Biochemist: The target is the transcription regulator PadR N-terminal domain-containing protein from Persicobacter, possibly just one domain of it: MIRRNTHLILKRGFIEFYILQLLSKGQIDIHQLIEKLKEVSLLWVEGVIFPILFDLKRNEYLLKENSSSEDQPTMRLYRITPKGADKLAALKAEWGEIEDTTHEFMTDEAQ

The binder is an antibody Fv, starting as: VH: DVQLQESGPGLVKPSQSLSLTCTVTGYSITSGDRWNWIRQFPGNKLEWMGYISSSGSTSYNPSLKSRISITRDTSKNQFFLQLNSVTTEDTATYYCAIDDDILDYWGQGTLVTVSA VL: DIVLTQSPTIMSVSPGEKVTLTCSASSSVNSLFLYWYQQKPGSSPKVWIYSTSNLLSGVPARFSGSGSGTSYSLTISSMEAEDAASYFCLQSRIEPDTFGGGTKLELK

A model of the two together, with the target as the first chain:
């Protein structure tokens, strides 16, 4: 039984959605991204984010760029791409359907 | 599926240039990461040599001074190492690797021997 | 340049014993970009731990990592024969990237 993998799979979609949502509002660095994910309890271990960011980059939903031309290698910013913005819009629609269905199901069972 | 594969001559004479190719599959080298060369000497010491970024910017280990050059060909999804004026002390296994915020995929490595 | 010092160079450990490998930095490094590699003879280095404490997929749960600032460690809760290898730490994001000199872990 792989309980760690099941937990990550269930939360991974929320983390991906939230990352794209954050980046739609502007470029942010990795430290800011980690802090924001912790604020909403989506990140239980800091390093868990890196495989997710790698896959989002591989799918061309985001880019990582240097914010400055100085020799400051820790100054790297994430930015959403046009393809990422399209993906975010699709995810918002899908999430709305899931939320509506879950709400109906949970409300019926509570009664 | 991301794979990196080093290729090039296994034997180089002193004072010549060492040239290696890293061929990347399953991931574009123009995606926002650093594409590194790392070498391992006899005796297992590892040395970071430098990278070329997804935008084409380079950074080199000062220990290699001006004799290193890292370039790329984005149409072939390849990046290259050139090390000039080699000596027997440059005998090592050479690896290419991706430096994403998560730790890298490494190639299998290629041994380059510098000998007369 | 950040110097990463790993001591001892060679460590012999009996099966079942707890192992702690250390990596000391000459100045503070970023724990998000502190890595541990395992290398067996004839093979390339393999990432074992990333971001100080996160295990790569397939790494046995007996491994753990910890540390901050200038002091980092890799721990094996109970030594097994397959754990005999060389272990290297790497710091990144403070250029030049630097590796520790390694610790060869042997089974006694």
């Amino acid at each position: 039984m792989i309980r760690r993998n099941t937990h990550l799979i269930l939360k991974r979609g929320f983390i991906e959605f939230y990352i794209l949502q954050l980046l739609s509002k502007g470029q942010i660095d990795i430290h800011q991204l980690i802090e924001k994910l912790k604020e909403v309890s989506l990140l239980w271990v800091e390093g868990v984010i890196f495989p997710i960011l790698f896959d989002l980059k591989r799918n061309e939903y985001l880019l990582k760029e240097n914010s400055s031309s100085e020799d400051q290698p820790t100054m790297r910013l994430y930015r959403i791409t046009p393809k990422g913005a399209d993906k975010l819009a699709a995810l918002k629609a899908e999430w709305g359907e899931i939320e509506d269905t879950t709400h109906e199901f949970m409300t019926d069972e509570a009664q | 599926d991301v794979q990196l594969q080093e290729s090039g001559p296994g034997l180089v004479k002193p004072s010549q240039s060492l040239s290696l190719t890293c061929t990347v599959t399953g991931y574009s080298i123009t995606s926002g990461d650093r594409w590194n060369w790392i070498r391992q000497f006899p005796g297992n010491k590892l040395e970071w040599m430098g990278y070329i970024s997804s935008s084409g910017s380079t950074s080199y280990n000062p220990s290699l001074k001006s004799r290193i050059s890292i370039t790329r060909d984005t149409s072939k999804n390849q990046f290259f190492l050139q090390l000039n004026s080699v000596t027997t002390e440059d005998t090592a296994t050479y690896y290419c690797a991706i430096d994403d915020d998560i730790l890298d995929y490494w190639g299998q490595g290629t041994l380059v021997t510098v000998s007369a | 340049d950040i110097v990463l010092t790993q001591s001892p160079t060679i460590m012999s450990v009996s099966p079942g014993e707890k192992v702690t490998l250390t990596c000391s930095a000459s100045s503070s490094v970023n724990s998000l970009f502190l890595y541990w590699y395992q290398q067996k003879p004839g093979s390339s280095p393999k990432v074992w731990i990333y971001s100080t404490s996160n295990l790569l997929s397939g790494v046995p749960a007996r491994f753990s990592g910890s540390g901050s600032g200038t002091s980092y460690s890799l721990t094996i809760s109970s030594m097994e024969a397959e754990d005999a290898a060389s272990y290297f730490c790497l710091q990144s994001r403070i250029e030049p990237d630097t590796f520790g000199g390694g610790t060869k872990l042997e089974l006694k």

How does it sit?

Structural biologist: Every structure and outcome here is computed, not measured. Numbering runs sequentially along each chain; residues marked HC or LC are the binder's, and the rest are the target's. HC I102 and LC L32, F33 and Y50 gather around the target's helical F50, while HC Y27 and Y105 cover F54. HC D33, D100 and D101 form salt bridges with K64, and HC D100 also reaches K57. HC R34 lies near R76, and LC R93 near K64.

Biochemist: After HC S31E/LC F33I, how well is it predicted to bind?

Structural biologist: Probably less well than before. HC S31 only grazes K57, while LC F33 rests against F50. The variant cannot be placed reliably, so losing the aromatic contact is only a possible cause.

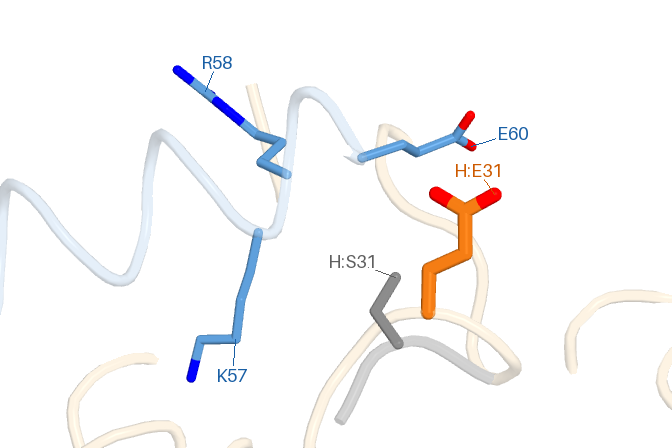
HC S31E on the earlier pose near K57, R58 and E60, with the old side chain gray, the new one orange and target residues blue. Here and below, any dashes link polar atoms that lie close in one sampled model; the discussion ignores those that don't recur across predictions.

Biochemist: Would HC R34E/D100G tighten or loosen the modelled grip?

Structural biologist: Tighten it greatly, making this the baseline. HC E34 forms a salt bridge with R76, where arginine faced a like charge. HC G100 gives up the aspartate's bridges to K57 and K64, but HC D101 picks up K57, and HC Y51 hydrogen-bonds to R76. Turning repulsion into attraction plausibly helps, though neither substitution is tested alone.

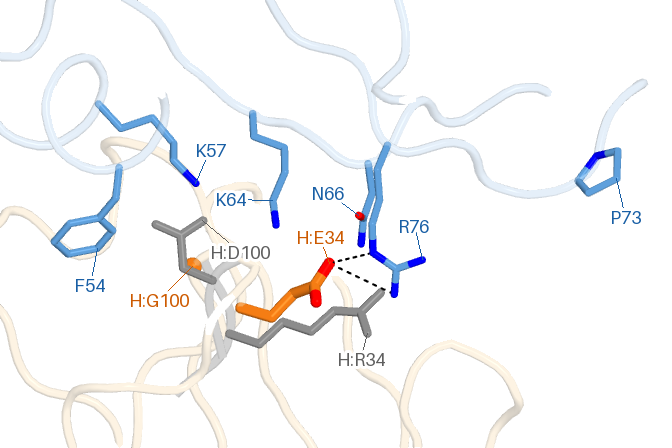
HC R34E/D100G with F54, K57, K64 and R76.

Biochemist: Is HC D101N/LC L32A a downgrade from the baseline?

Structural biologist: Yes, a large predicted downgrade, with no dependable pose. In the baseline, HC D101 bridges K57 and K64 and hydrogen-bonds to Y78, while LC L32 touches I34 and F50. Asparagine lacks the charge and alanine the reach, so either could be responsible.

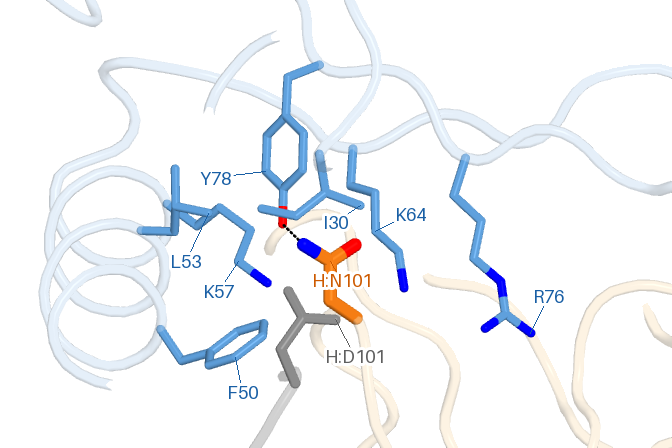
HC D101N among F50, K57, K64 and Y78.

Biochemist: Which way should HC D33T/D101G shift affinity?

Structural biologist: Sharply downward, by prediction. Both aspartates pair with K57 and K64, and neither threonine nor glycine can form a salt bridge. The variant's placement is uncertain, but I infer that these lysines need acidic partners.

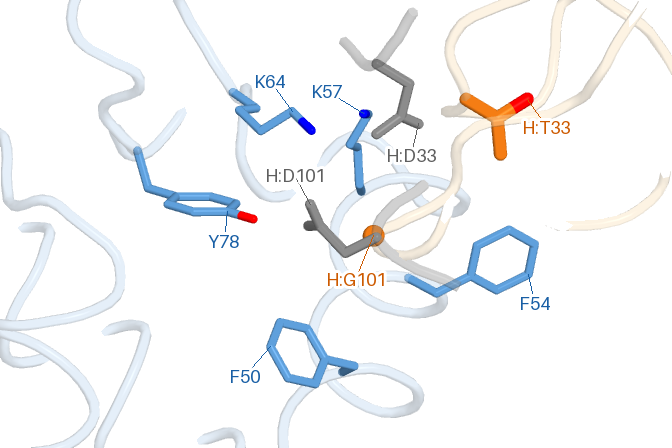
HC D33T/D101G beside K57, K64 and Y78.

Biochemist: What is the expected effect of HC D99H/Y105F?

Structural biologist: No discernible change in predicted affinity, so the baseline stays. HC D99 brushes K64 and HC Y105 leans on F54; neither replacement holds a consistent contact, and HC D101 loses some packing against K64. Those contacts appear dispensable in this combination.

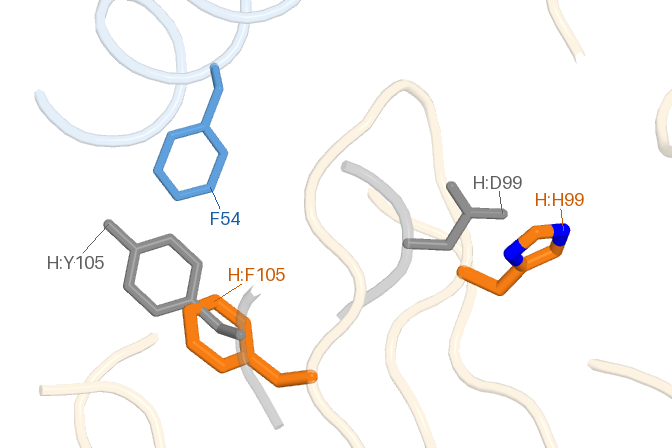
HC D99H/Y105F, with the target's F54.

Biochemist: With LC L32P/F33L, how does binding look?

Structural biologist: Probably much weaker, and no convincing pose emerges. Both original side chains meet F50, and LC L32 also meets I34. Proline constrains the backbone and leucine lacks a flat ring, so hydrophobicity alone may not be enough here.

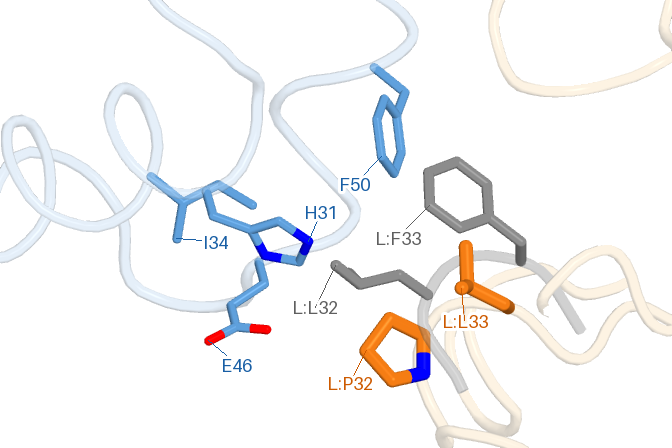
LC L32P/F33L on the earlier pose near H31, I34, E46 and F50.

Biochemist: Does HC S57R/LC R93N tighten or loosen the hold?

Structural biologist: It is predicted to tighten it, and becomes the baseline. HC S57 hydrogen-bonds to N66; arginine bonds to that residue's backbone and adds a salt bridge with E65. LC N93 removes a positive charge near K64 and R76 and makes a backbone-to-backbone hydrogen bond with T74. Meanwhile HC E34 switches from R76 to K64, HC Y51 releases R76, and LC F33 settles against it. Better charge matching at either site could explain the gain.

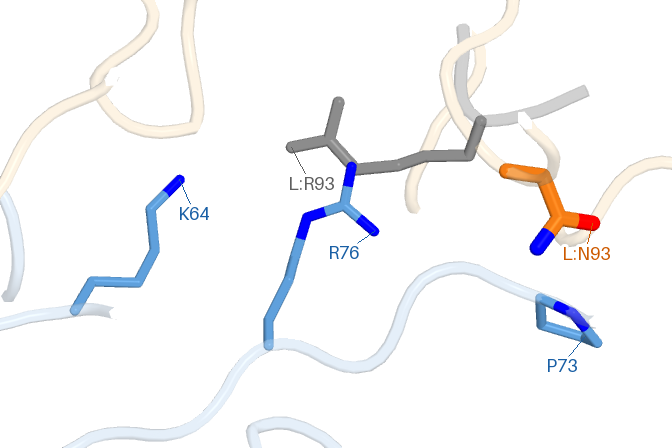
LC R93N near K64, P73 and R76.

Biochemist: Should HC G32K/LC S51E count as a step down?

Structural biologist: Yes, a steep one in the predictions. HC G32 shares a backbone hydrogen bond with K64, and LC S51 skims G47 and F50. The variant has no reliable pose, but lysine could crowd a positive patch, and glutamate would bring charge beside a nonpolar one.

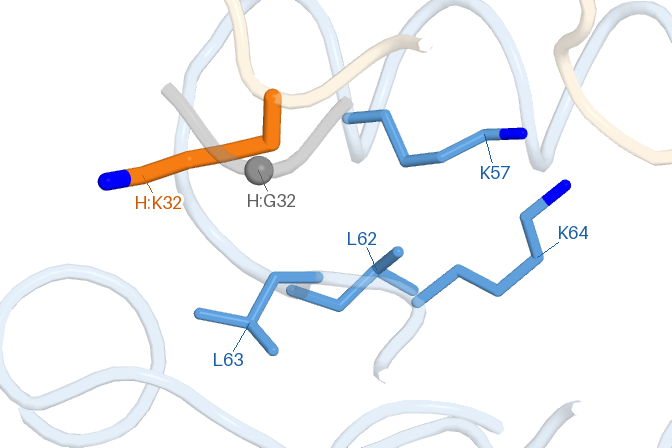
HC G32K near K57, L62, L63 and K64.

Biochemist: Where does affinity go with HC R57N/LC L32E?

Structural biologist: It likely drops a long way, and the pose becomes uncertain. Asparagine cannot keep HC R57's salt bridge with E65. LC L32 nestles against I34, E46 and F50, where glutamate would face greasy side chains and a like charge. Both changes may contribute.

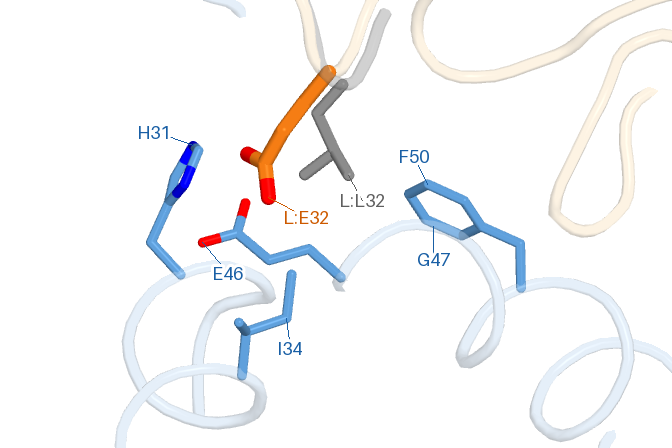
LC L32E on the earlier pose near I34, E46 and F50.

Biochemist: How would you evaluate LC L32I/I94L?

Structural biologist: Predicted affinity decreases. LC I32 keeps E46 and F50 but loses I34, while LC L94 touches D71 and Q72 just as isoleucine does. That suggests leucine's shape matters at LC 32, although the paired substitution prevents a firm assignment.

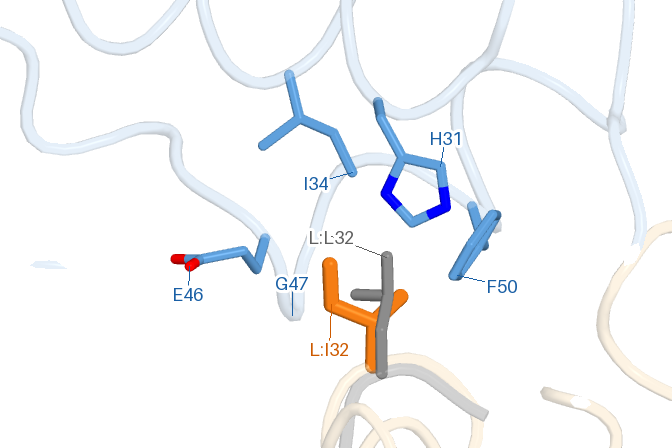
LC L32I beside I34, E46 and F50.

Biochemist: How well should the design bind after HC Y105E/LC F33G?

Structural biologist: Probably far less well, with no trustworthy placement. Glycine removes the LC F33 ring from H31, F50 and R76, and glutamate puts a charge where HC Y105 meets F54. Losing aromatic cover at either site could be costly.

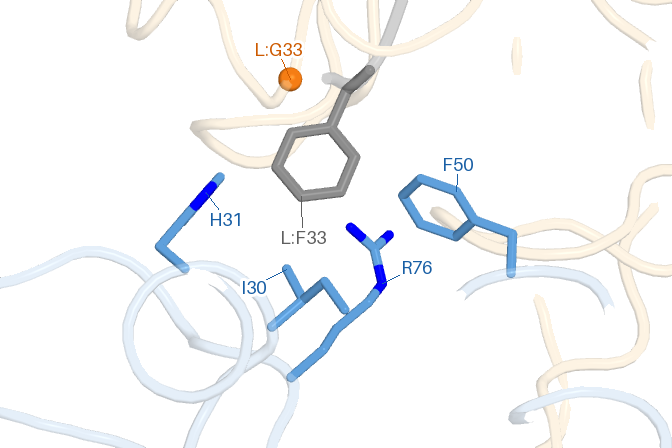
LC F33G near H31, F50 and R76.

Biochemist: Would HC S31K/Y51N strengthen or weaken the grip?

Structural biologist: Weaken it greatly, the model suggests, leaving the pose unresolved. In this baseline, HC S31 hydrogen-bonds to E60 and HC Y51 only brushes N66. Such light contacts don't readily explain so large a loss.

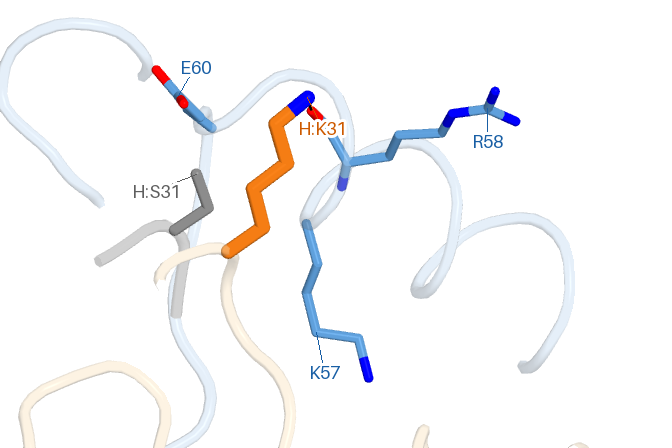
HC S31K near K57, R58 and E60.

Biochemist: Is LC F33K/N54Y a downgrade?

Structural biologist: Yes, a large one by prediction, and the binder shifts. LC K33 keeps none of the ring's contacts with H31, F50 and R76. LC Y54 meets E46, whereas asparagine skims V45, G47 and V48. HC E34 and D99 now bridge to R76, but HC E34 loses K64, HC R57 loses E65 and HC D101 loses K57. The new pairings apparently do not compensate.

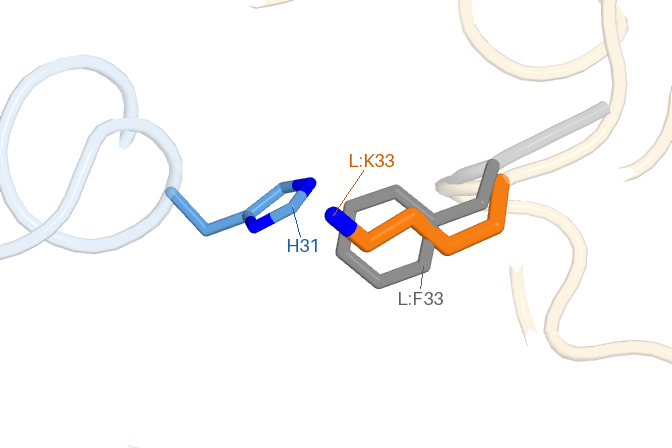
LC F33K near H31, with the old binder laid onto the new pose.

Biochemist: In which direction does LC N30S/N93Y move affinity?

Structural biologist: Likely upward, and this becomes the baseline. LC Y93 keeps the backbone hydrogen bond with T74 and adds packing against P73; aromatic rings often sit well on proline. LC S30 loses asparagine's faint contact with H31, and LC S57 gains one with I2. The tyrosine is a plausible contributor, though it isn't isolated.

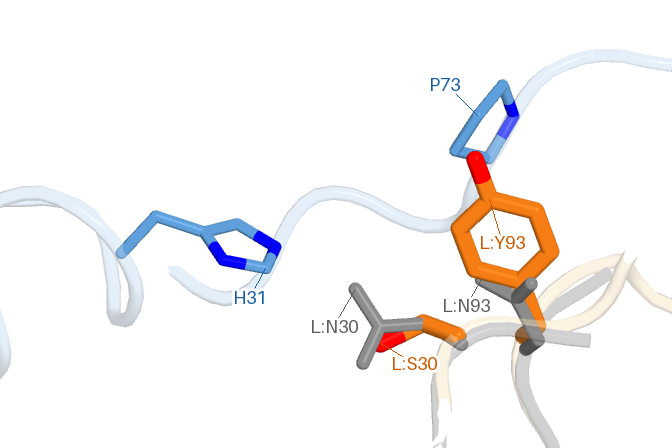
LC N30S/N93Y with H31 and P73.

Biochemist: What does HC D101P/LC Y93S do to affinity?

Structural biologist: Predicted affinity falls steeply, with no credible pose. HC D101 now bridges K64 and R76, hydrogen-bonds to Y78 and touches F50. Proline cannot supply those polar interactions, and serine lacks the ring that LC Y93 lays against P73.

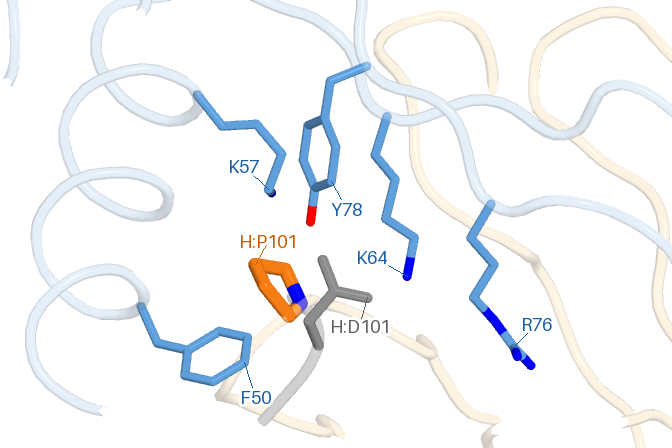
HC D101P among F50, K64, R76 and Y78.

Biochemist: Which design is best overall?

Structural biologist: The one carrying HC R34E/S57R/D100G and LC N30S/R93Y. It is predicted to bind far better than the start, with moderate confidence in the interface: VH: DVQLQESGPGLVKPSQSLSLTCTVTGYSITSGDEWNWIRQFPGNKLEWMGYISSSGRTSYNPSLKSRISITRDTSKNQFFLQLNSVTTEDTATYYCAIDGDILDYWGQGTLVTVSA VL: DIVLTQSPTIMSVSPGEKVTLTCSASSSVSSLFLYWYQQKPGSSPKVWIYSTSNLLSGVPARFSGSGSGTSYSLTISSMEAEDAASYFCLQSYIEPDTFGGGTKLELK

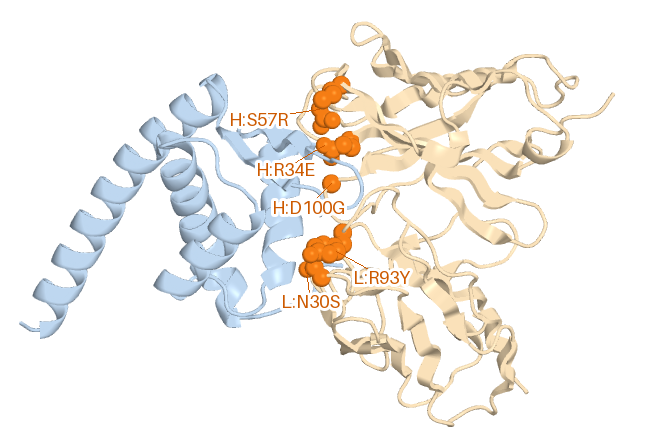
The final complex, with the target pale blue, the binder pale orange and side chains that differ from the start as orange spheres.

Biochemist: So what does this target want from a binder?

Structural biologist: The predictions favor acids facing K57, K64 and R76, supplied by HC D33, E34 and D101, and a positive side chain, HC R57, facing E65. Around F50 they favor well-fitted hydrophobic residues: LC L32, LC F33 and HC I102. Aromatics at HC 27 and 105 cover F54, and tyrosine at LC 93 suits P73 while its backbone bonds to T74.

They argue against arginine at HC 34 or LC 93, beside the target's basic patch, and against charges near F50. Every design replacing HC D101, LC L32 or LC F33 is predicted to bind less well, even with conservative replacements. Since substitutions always come in pairs, these preferences remain inferences about the individual positions.